# Side-chain swaps in a minibinder against a PadR-family regulator

The target is a transcription regulator PadR N-terminal domain-containing protein from Lactobacillales.

Target sequence: MNNSQLLKGTLEGCVLAILNTKEVYGYELVYLLRQKGFNQVVGGTIYPLLQKLERQGCVTSIKRPSEDGPDRKYYTLTAKGQQQLAQFDKEWQTLTTIVADLLHTNQEEQE

Starting binder: DEDDFDEETIEETVEIAADEHSGSIARAAREGPAAFRRLVEQIAEFLGPNNRERFARVFRRRFLQ

A model of the two together, with the target as the first chain:
Amino acid sequence: MNNSQLLKGTLEGCVLAILNTKEVYGYELVYLLRQKGFNQVVGGTIYPLLQKLERQGCVTSIKRPSEDGPDRKYYTLTAKGQQQLAQFDKEWQTLTTIVADLLHTNQEEQE
Amino acid sequence: DEDDFDEETIEETVEIAADEHSGSIARAAREGPAAFRRLVEQIAEFLGPNNRERFARVFRRRFLQ
Repeated sequence: MNNSQLLKGTLEGCVLAILNTKEVYGYELVYLLRQKGFNQVVGGTIYPLLQKLERQGCVTSIKRPSEDGPDRKYYTLTAKGQQQLAQFDKEWQTLTTIVADLLHTNQEEQE
Repeated sequence: DEDDFDEETIEETVEIAADEHSGSIARAAREGPAAFRRLVEQIAEFLGPNNRERFARVFRRRFLQ
């Protein structure tokens, strides 16, 4: 089983969750994800994801001045994005219960 | 995840990164070719160290022509 497939499925929800708490630029988002434990996530994964979410209307962006000069593109969650996050939260609760039950059963059988 | 980057994804990602870093790119280009190359390498490393040369090559093709 390829862990990148599992990562893809959860990464979008995690991005929405971060954007629900604060406005961020793309480099900062990668940094925050790494701090949370996605140690191997790279900009090449996150930038196309942000563009997809923007095309879907789940995030929006605005350019604003930065402290160091050039404008930065900041991303925020839209109302549609908040609904997508809420749906992800529900699906994640269901999935984690199922997986934890199966893994607990499997662990007991191996002992 | 870097193993999944096809060439279309590399090119699309460079387009997005060029927009994201447009001000820094413009500044580096004004400073000269060495500054531009250093910035491109920094961005390419951030986009994906396992594909750094692929990102950097597409970046240079886009901006040095």

All structures and binding effects here are computed, and none should be taken as an experimental measurement.

## Variant 1: p.Gly48Ile

The binder swap p.Gly48Ile is predicted to bind far more weakly than the reference (the best design so far, here the starting one). Gly48, in the loop after helix 2, only grazes target Val42, and isoleucine leaves no reliable pose. The loop may need glycine's small size or backbone freedom.

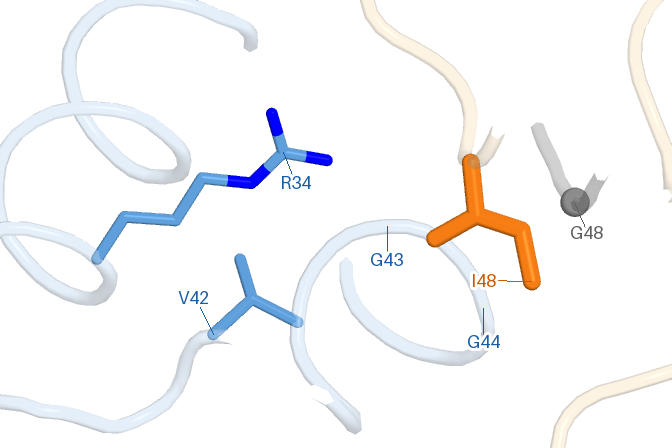
The p.Gly48Ile swap near target Val42, Gly43 and Gly44, with the old side chain gray, the new one orange and target residues blue. These views use one predicted model apiece and draw its polar contacts as dashes; the text follows the consensus of the predictions, so the two can differ.

## Variant 2: p.Phe63Tyr

With p.Phe63Tyr, the design comes out ahead in the prediction and becomes the reference. Neither ring makes lasting target contact from this helix 3 position, so the contacts don't explain the gain.

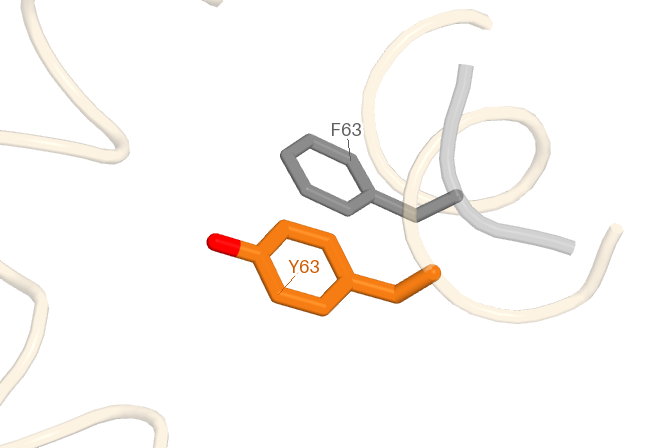
The p.Phe63Tyr swap, with no target residue near enough to draw.

## Variant 3: p.Asp4Pro, p.Glu20Asp, p.Ser22Ala

Together, p.Asp4Pro, p.Glu20Asp and p.Ser22Ala score far below the reference. Glu20, in helix 1, hydrogen-bonds to the backbone of target Gly26. The shorter aspartate bonds to target Tyr47 and Tyr75 instead, and the binder loses its links to target Lys63 and Asp68. Positions 4 and 22 make no stable contact either way, so lost reach at 20 is a plausible but unisolated cause.

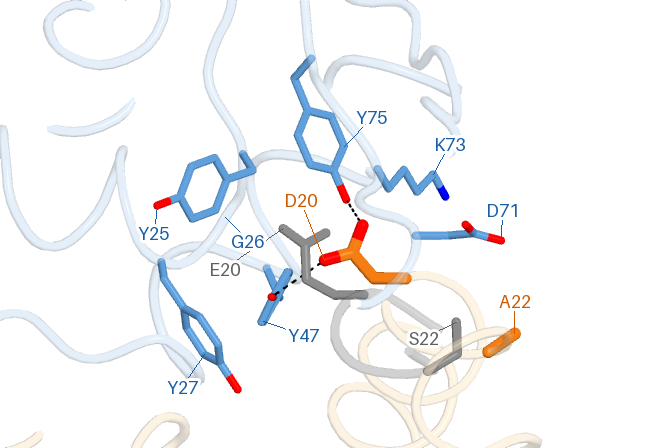
The p.Glu20Asp and p.Ser22Ala swaps, with target Gly26, Tyr47 and Tyr75.

## Variant 4: p.His21Phe

On its own, p.His21Phe is expected to hurt binding. His21, in helix 1, hydrogen-bonds to target Tyr47, whereas phenylalanine has no polar side-chain atoms and rests against target Tyr27. The pose shifts: binder Phe5 moves from target Gly44 to Pro48, Leu49 and Lys52, and binder Glu2 and Asp19 lose target Val42 and Lys63. In this background, the new packing apparently cannot offset those losses.

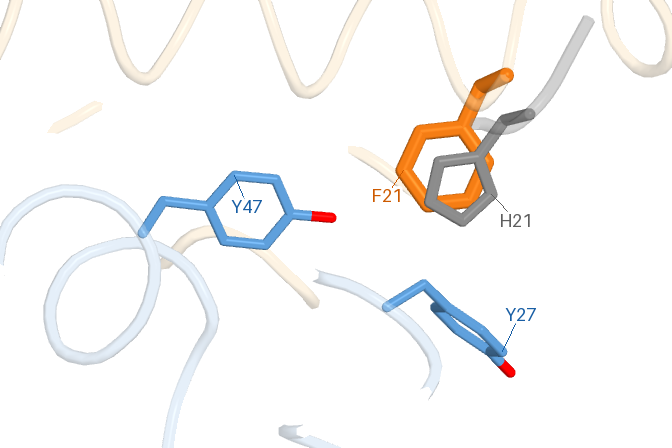
The p.His21Phe swap beside target Tyr27 and Tyr47, with the old binder overlaid on the new pose.

## Variant 5: p.Phe5Val, p.Ala17Glu, p.Glu20Asp

Combining p.Phe5Val, p.Ala17Glu and p.Glu20Asp puts the design far behind in the prediction, with no dependable pose. In the reference, Phe5 in the N-terminal loop covers target Val42 and Gly44, while Ala17 and Glu20 lie against target Tyr47. Shrinking the ring, crowding the tyrosine with a charge and shortening Glu20 could each contribute.

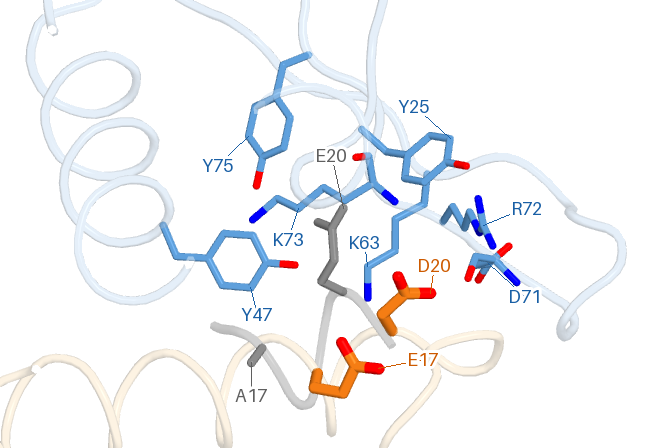
The p.Glu20Asp and p.Ala17Glu swaps near target Tyr47 and Tyr75, overlaid on the earlier design's pose.

## Variant 6: p.Ser24Asp, p.Phe46Met, p.Leu47Tyr

The set p.Ser24Asp, p.Phe46Met and p.Leu47Tyr is predicted to bind much more weakly, and its placement is uncertain. Ser24 has no regular target partner, but in helix 2, Phe46 nestles among target Tyr27, Val30, Gly43 and Tyr47, and Leu47 touches the last two. Their backbones hydrogen-bond to target Gly43 and Gly44, respectively. Such a close approach probably tolerates little change in shape.

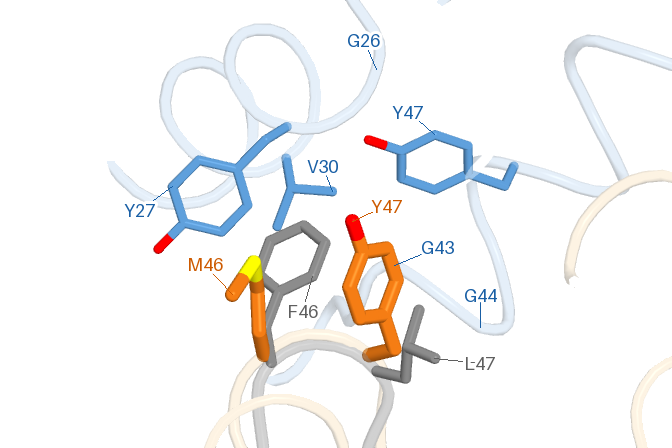
The p.Phe46Met and p.Leu47Tyr swaps, with target Tyr27, Val30, Gly43, Gly44 and Tyr47.

## Variant 7: p.Asp19Asn

The p.Asp19Asn variant scores below the reference. Asp19, in helix 1, forms salt bridges with target Lys63 and Lys73, while the similarly sized but neutral asparagine holds neither, suggesting that the charge matters. Binder Glu20 also replaces His21 in bonding to target Tyr47, and binder Arg27 lets go of target Asp68.

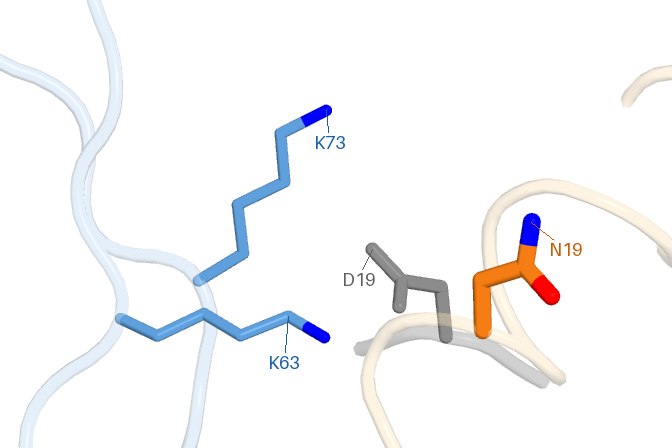
The p.Asp19Asn swap beside target Lys63 and Lys73.

## Variant 8: p.Glu2Met, p.Ala17Met, p.Leu47Gln

Making p.Glu2Met, p.Ala17Met and p.Leu47Gln together is expected to hurt badly, and no trustworthy pose emerges. In the reference, Glu2 leans on target Val42, and both Ala17 and Leu47 meet target Tyr47. Extra bulk at 17 or a polar amide at 47 may spoil the fit around that ring.

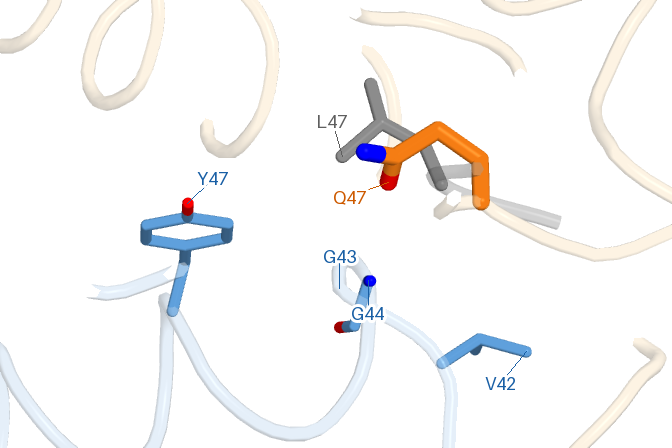
The p.Leu47Gln swap, with target Gly43, Gly44 and Tyr47.

## Variant 9: p.Glu2Asp, p.Glu12Met, p.Gly23Arg

With p.Glu2Asp, p.Glu12Met and p.Gly23Arg, the design scores far below the reference and has no convincing pose. Besides Glu2's contact with target Val42, the old contacts are faint: in helix 1, Glu12 brushes target Gln51 and Arg55, and Gly23 skims target Pro70 and Asp71. Arginine might crowd that target loop, though the cause remains unresolved.

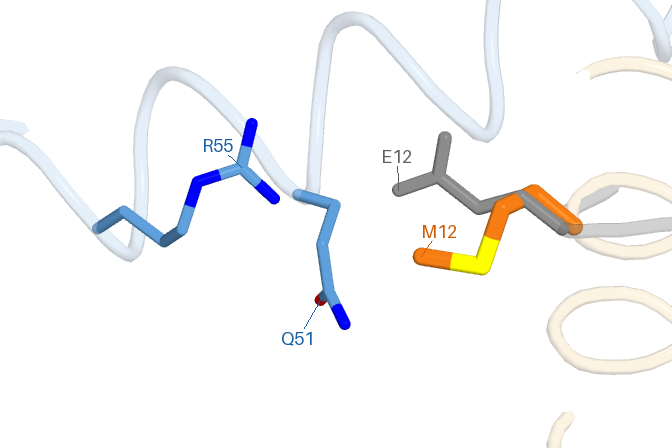
The p.Glu12Met swap near target Gln51 and Arg55, overlaid on the earlier design's pose.

## Variant 10: p.Glu12Lys, p.Ile16Met, p.His21Phe

The helix 1 combination p.Glu12Lys, p.Ile16Met and p.His21Phe is predicted to bind more tightly and becomes the reference. Lys12 packs against target Gln51, which glutamate only brushed, and Met16 keeps isoleucine's contacts with target Tyr47 and Gln51. Phe21 again trades the Tyr47 hydrogen bond for target Tyr27.

Binder Thr13 now reaches target Tyr47 and Glu20 settles against target Tyr25 and Gly26, although binder Asp19 loses target Lys73. Since Phe21 alone was unfavorable, the long, flexible neighbors may let the helix seat better.

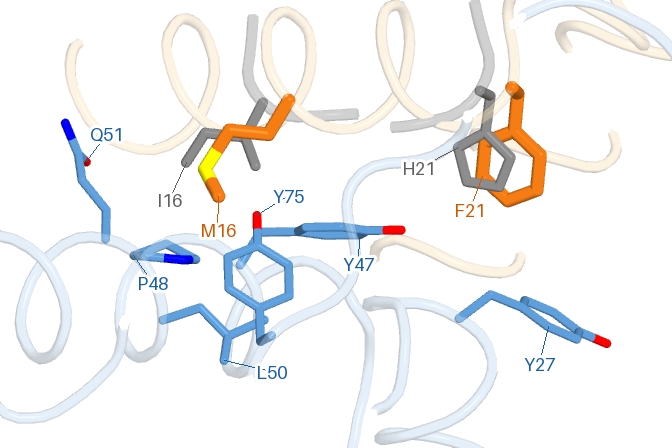
The p.Ile16Met and p.His21Phe swaps, with target Tyr27, Tyr47 and Gln51.

## Variant 11: p.Ser24Ala, p.Ile25Leu, p.Ala29Lys

Adding p.Ser24Ala, p.Ile25Leu and p.Ala29Lys brings the design out ahead in the prediction, making it the new reference. None of these helix 1 positions holds a target contact before or after. Alanine and leucine suit helices better than serine and isoleucine, so a steadier fold is one possible explanation.

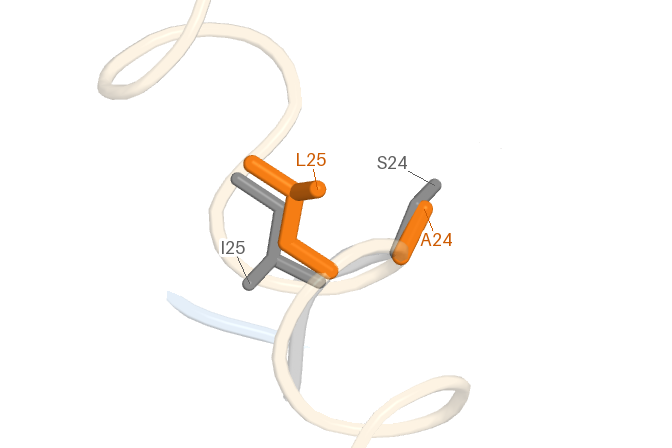
The p.Ser24Ala and p.Ile25Leu swaps, with no target residue within drawing range.

## Variant 12: p.Glu20Tyr

Predicted binding is far weaker with p.Glu20Tyr. Glu20 now fits among target Tyr25, Gly26, Tyr47 and Arg72, hydrogen-bonding to Tyr47 and the backbones of Gly26 and Tyr27. Tyrosine makes other bonds, to target Arg72 and Tyr75, but loses glutamate's, and binder Lys12 and Thr13 lose their contacts. The site seems to need a carboxylate long enough to reach the backbone NH groups.

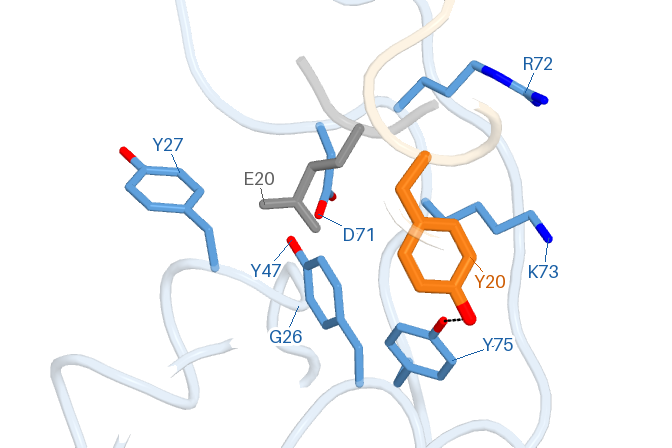
The p.Glu20Tyr swap, with target Gly26, Tyr27, Tyr47, Arg72 and Tyr75.

## Variant 13: p.Lys12Gly, p.Arg27Met, p.Leu47Ala

The trio p.Lys12Gly, p.Arg27Met and p.Leu47Ala falls far behind in the prediction and yields no reliable pose. It removes the lysine lying on target Gln51, the helix 1 arginine bonded to the backbone of target Asp68, and most of the leucine covering target Gly43 and Tyr47. Any of these losses could matter.

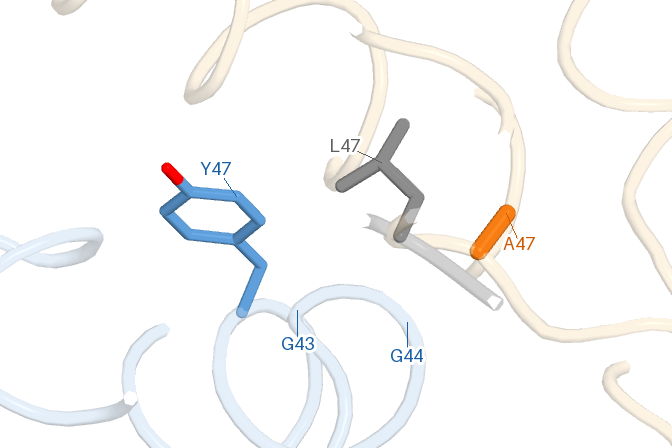
The p.Leu47Ala swap beside target Gly43, Gly44 and Tyr47.

## Variant 14: p.Glu2Leu, p.Glu20Gly, p.Phe21Asn

Together, p.Glu2Leu, p.Glu20Gly and p.Phe21Asn are expected to hurt greatly. Leu2 leaves target Val42, Gly20 loses glutamate's hydrogen bonds, and Asn21 scarcely reaches target Tyr27. Binder Asp19 and Ser22 pick up bonds to target Lys63, and Asp19 regains target Lys73, but these apparently cannot compensate.

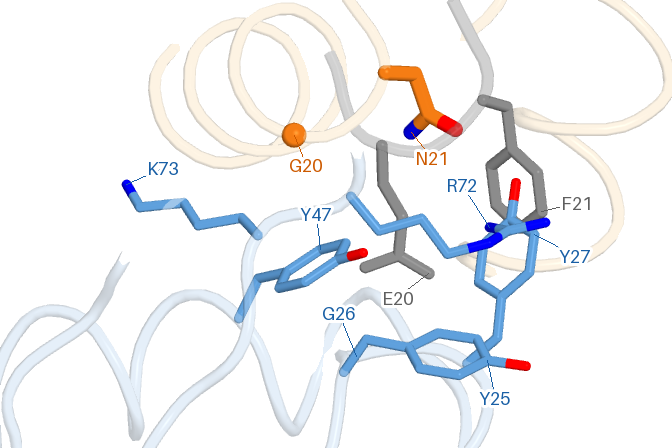
The p.Glu20Gly and p.Phe21Asn swaps, with target Tyr25, Gly26, Tyr27 and Tyr47.

## Variant 15: p.Phe5Leu, p.Met16Ile, p.Ser22Ala

The variant carrying p.Phe5Leu, p.Met16Ile and p.Ser22Ala scores below the reference. Leu5 loses the ring's contacts with target Gly44 and Thr45, and binder Glu2 slips off target Val42. Ile16 keeps methionine's partners, and Ala22 gives up only a glancing touch on target Pro70. A loosened N-terminal loop is therefore the likeliest cause.

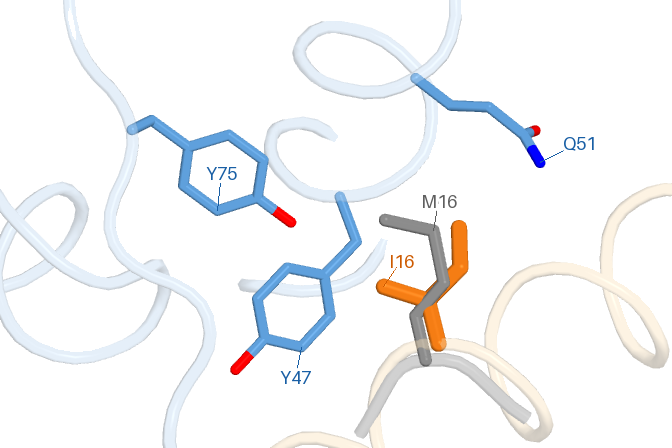
The p.Met16Ile swap, with target Tyr47, Gln51 and Tyr75.

## Variant 16: p.Asp4His

The p.Asp4His swap scores about level with the reference, which stays in place. Asp4, in the N-terminal loop, forms a salt bridge with target Lys8, while histidine finds no lasting partner. That bridge probably contributes little.

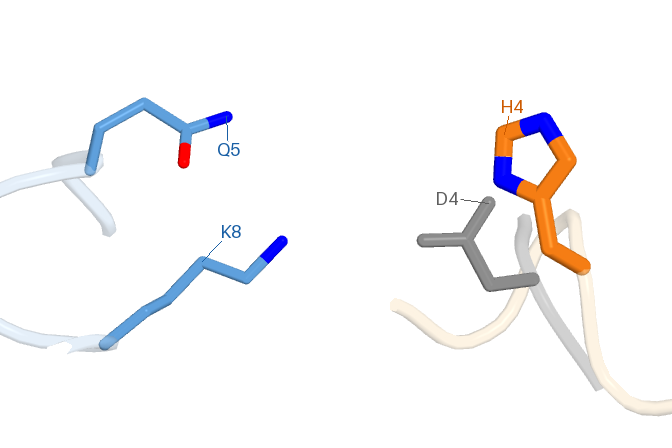
The p.Asp4His swap near target Gln5 and Lys8.

## What this target wants

The best design is variant 11, which also carries the swaps from variants 2 and 10. It is predicted to bind far more tightly than the starting binder, with a confidently modelled interface.

Final binder: DEDDFDEETIEKTVEMAADEFSGALARAKREGPAAFRRLVEQIAEFLGPNNRERFARVFRRRYLQ

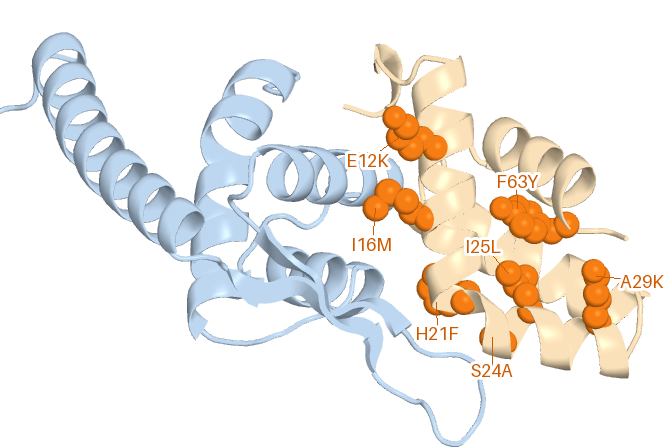
The final complex, with the target pale blue, the binder pale orange and side chains changed from the start as orange spheres.

The predictions favor surrounding target Tyr47 with binder Thr13, Met16, a small Ala17, Glu20, and the hydrophobic Phe46 and Leu47. Glutamate at 20 reaches the backbone of target Gly26 and Tyr27, and every variant replacing it scores far lower. Phe46 and Leu47 lie close enough to bond to the backbone of target Gly43 and Gly44, though they were only ever changed alongside other positions.

Around that core, the models prefer an aromatic ring at binder position 5, a negative charge at 19 (tested in an earlier background) and glycine at 48. Phe21 against target Tyr27 comes out ahead only in company with Lys12 and Met16. Away from the interface, Tyr63 and the group Ala24, Leu25 and Lys29 are also favored.

The predictions argue against shortening or enlarging Glu20, shrinking Phe5, reshaping the Phe46–Leu47 pair or putting a bulky branched residue at 48, even where a variant picks up new contacts elsewhere.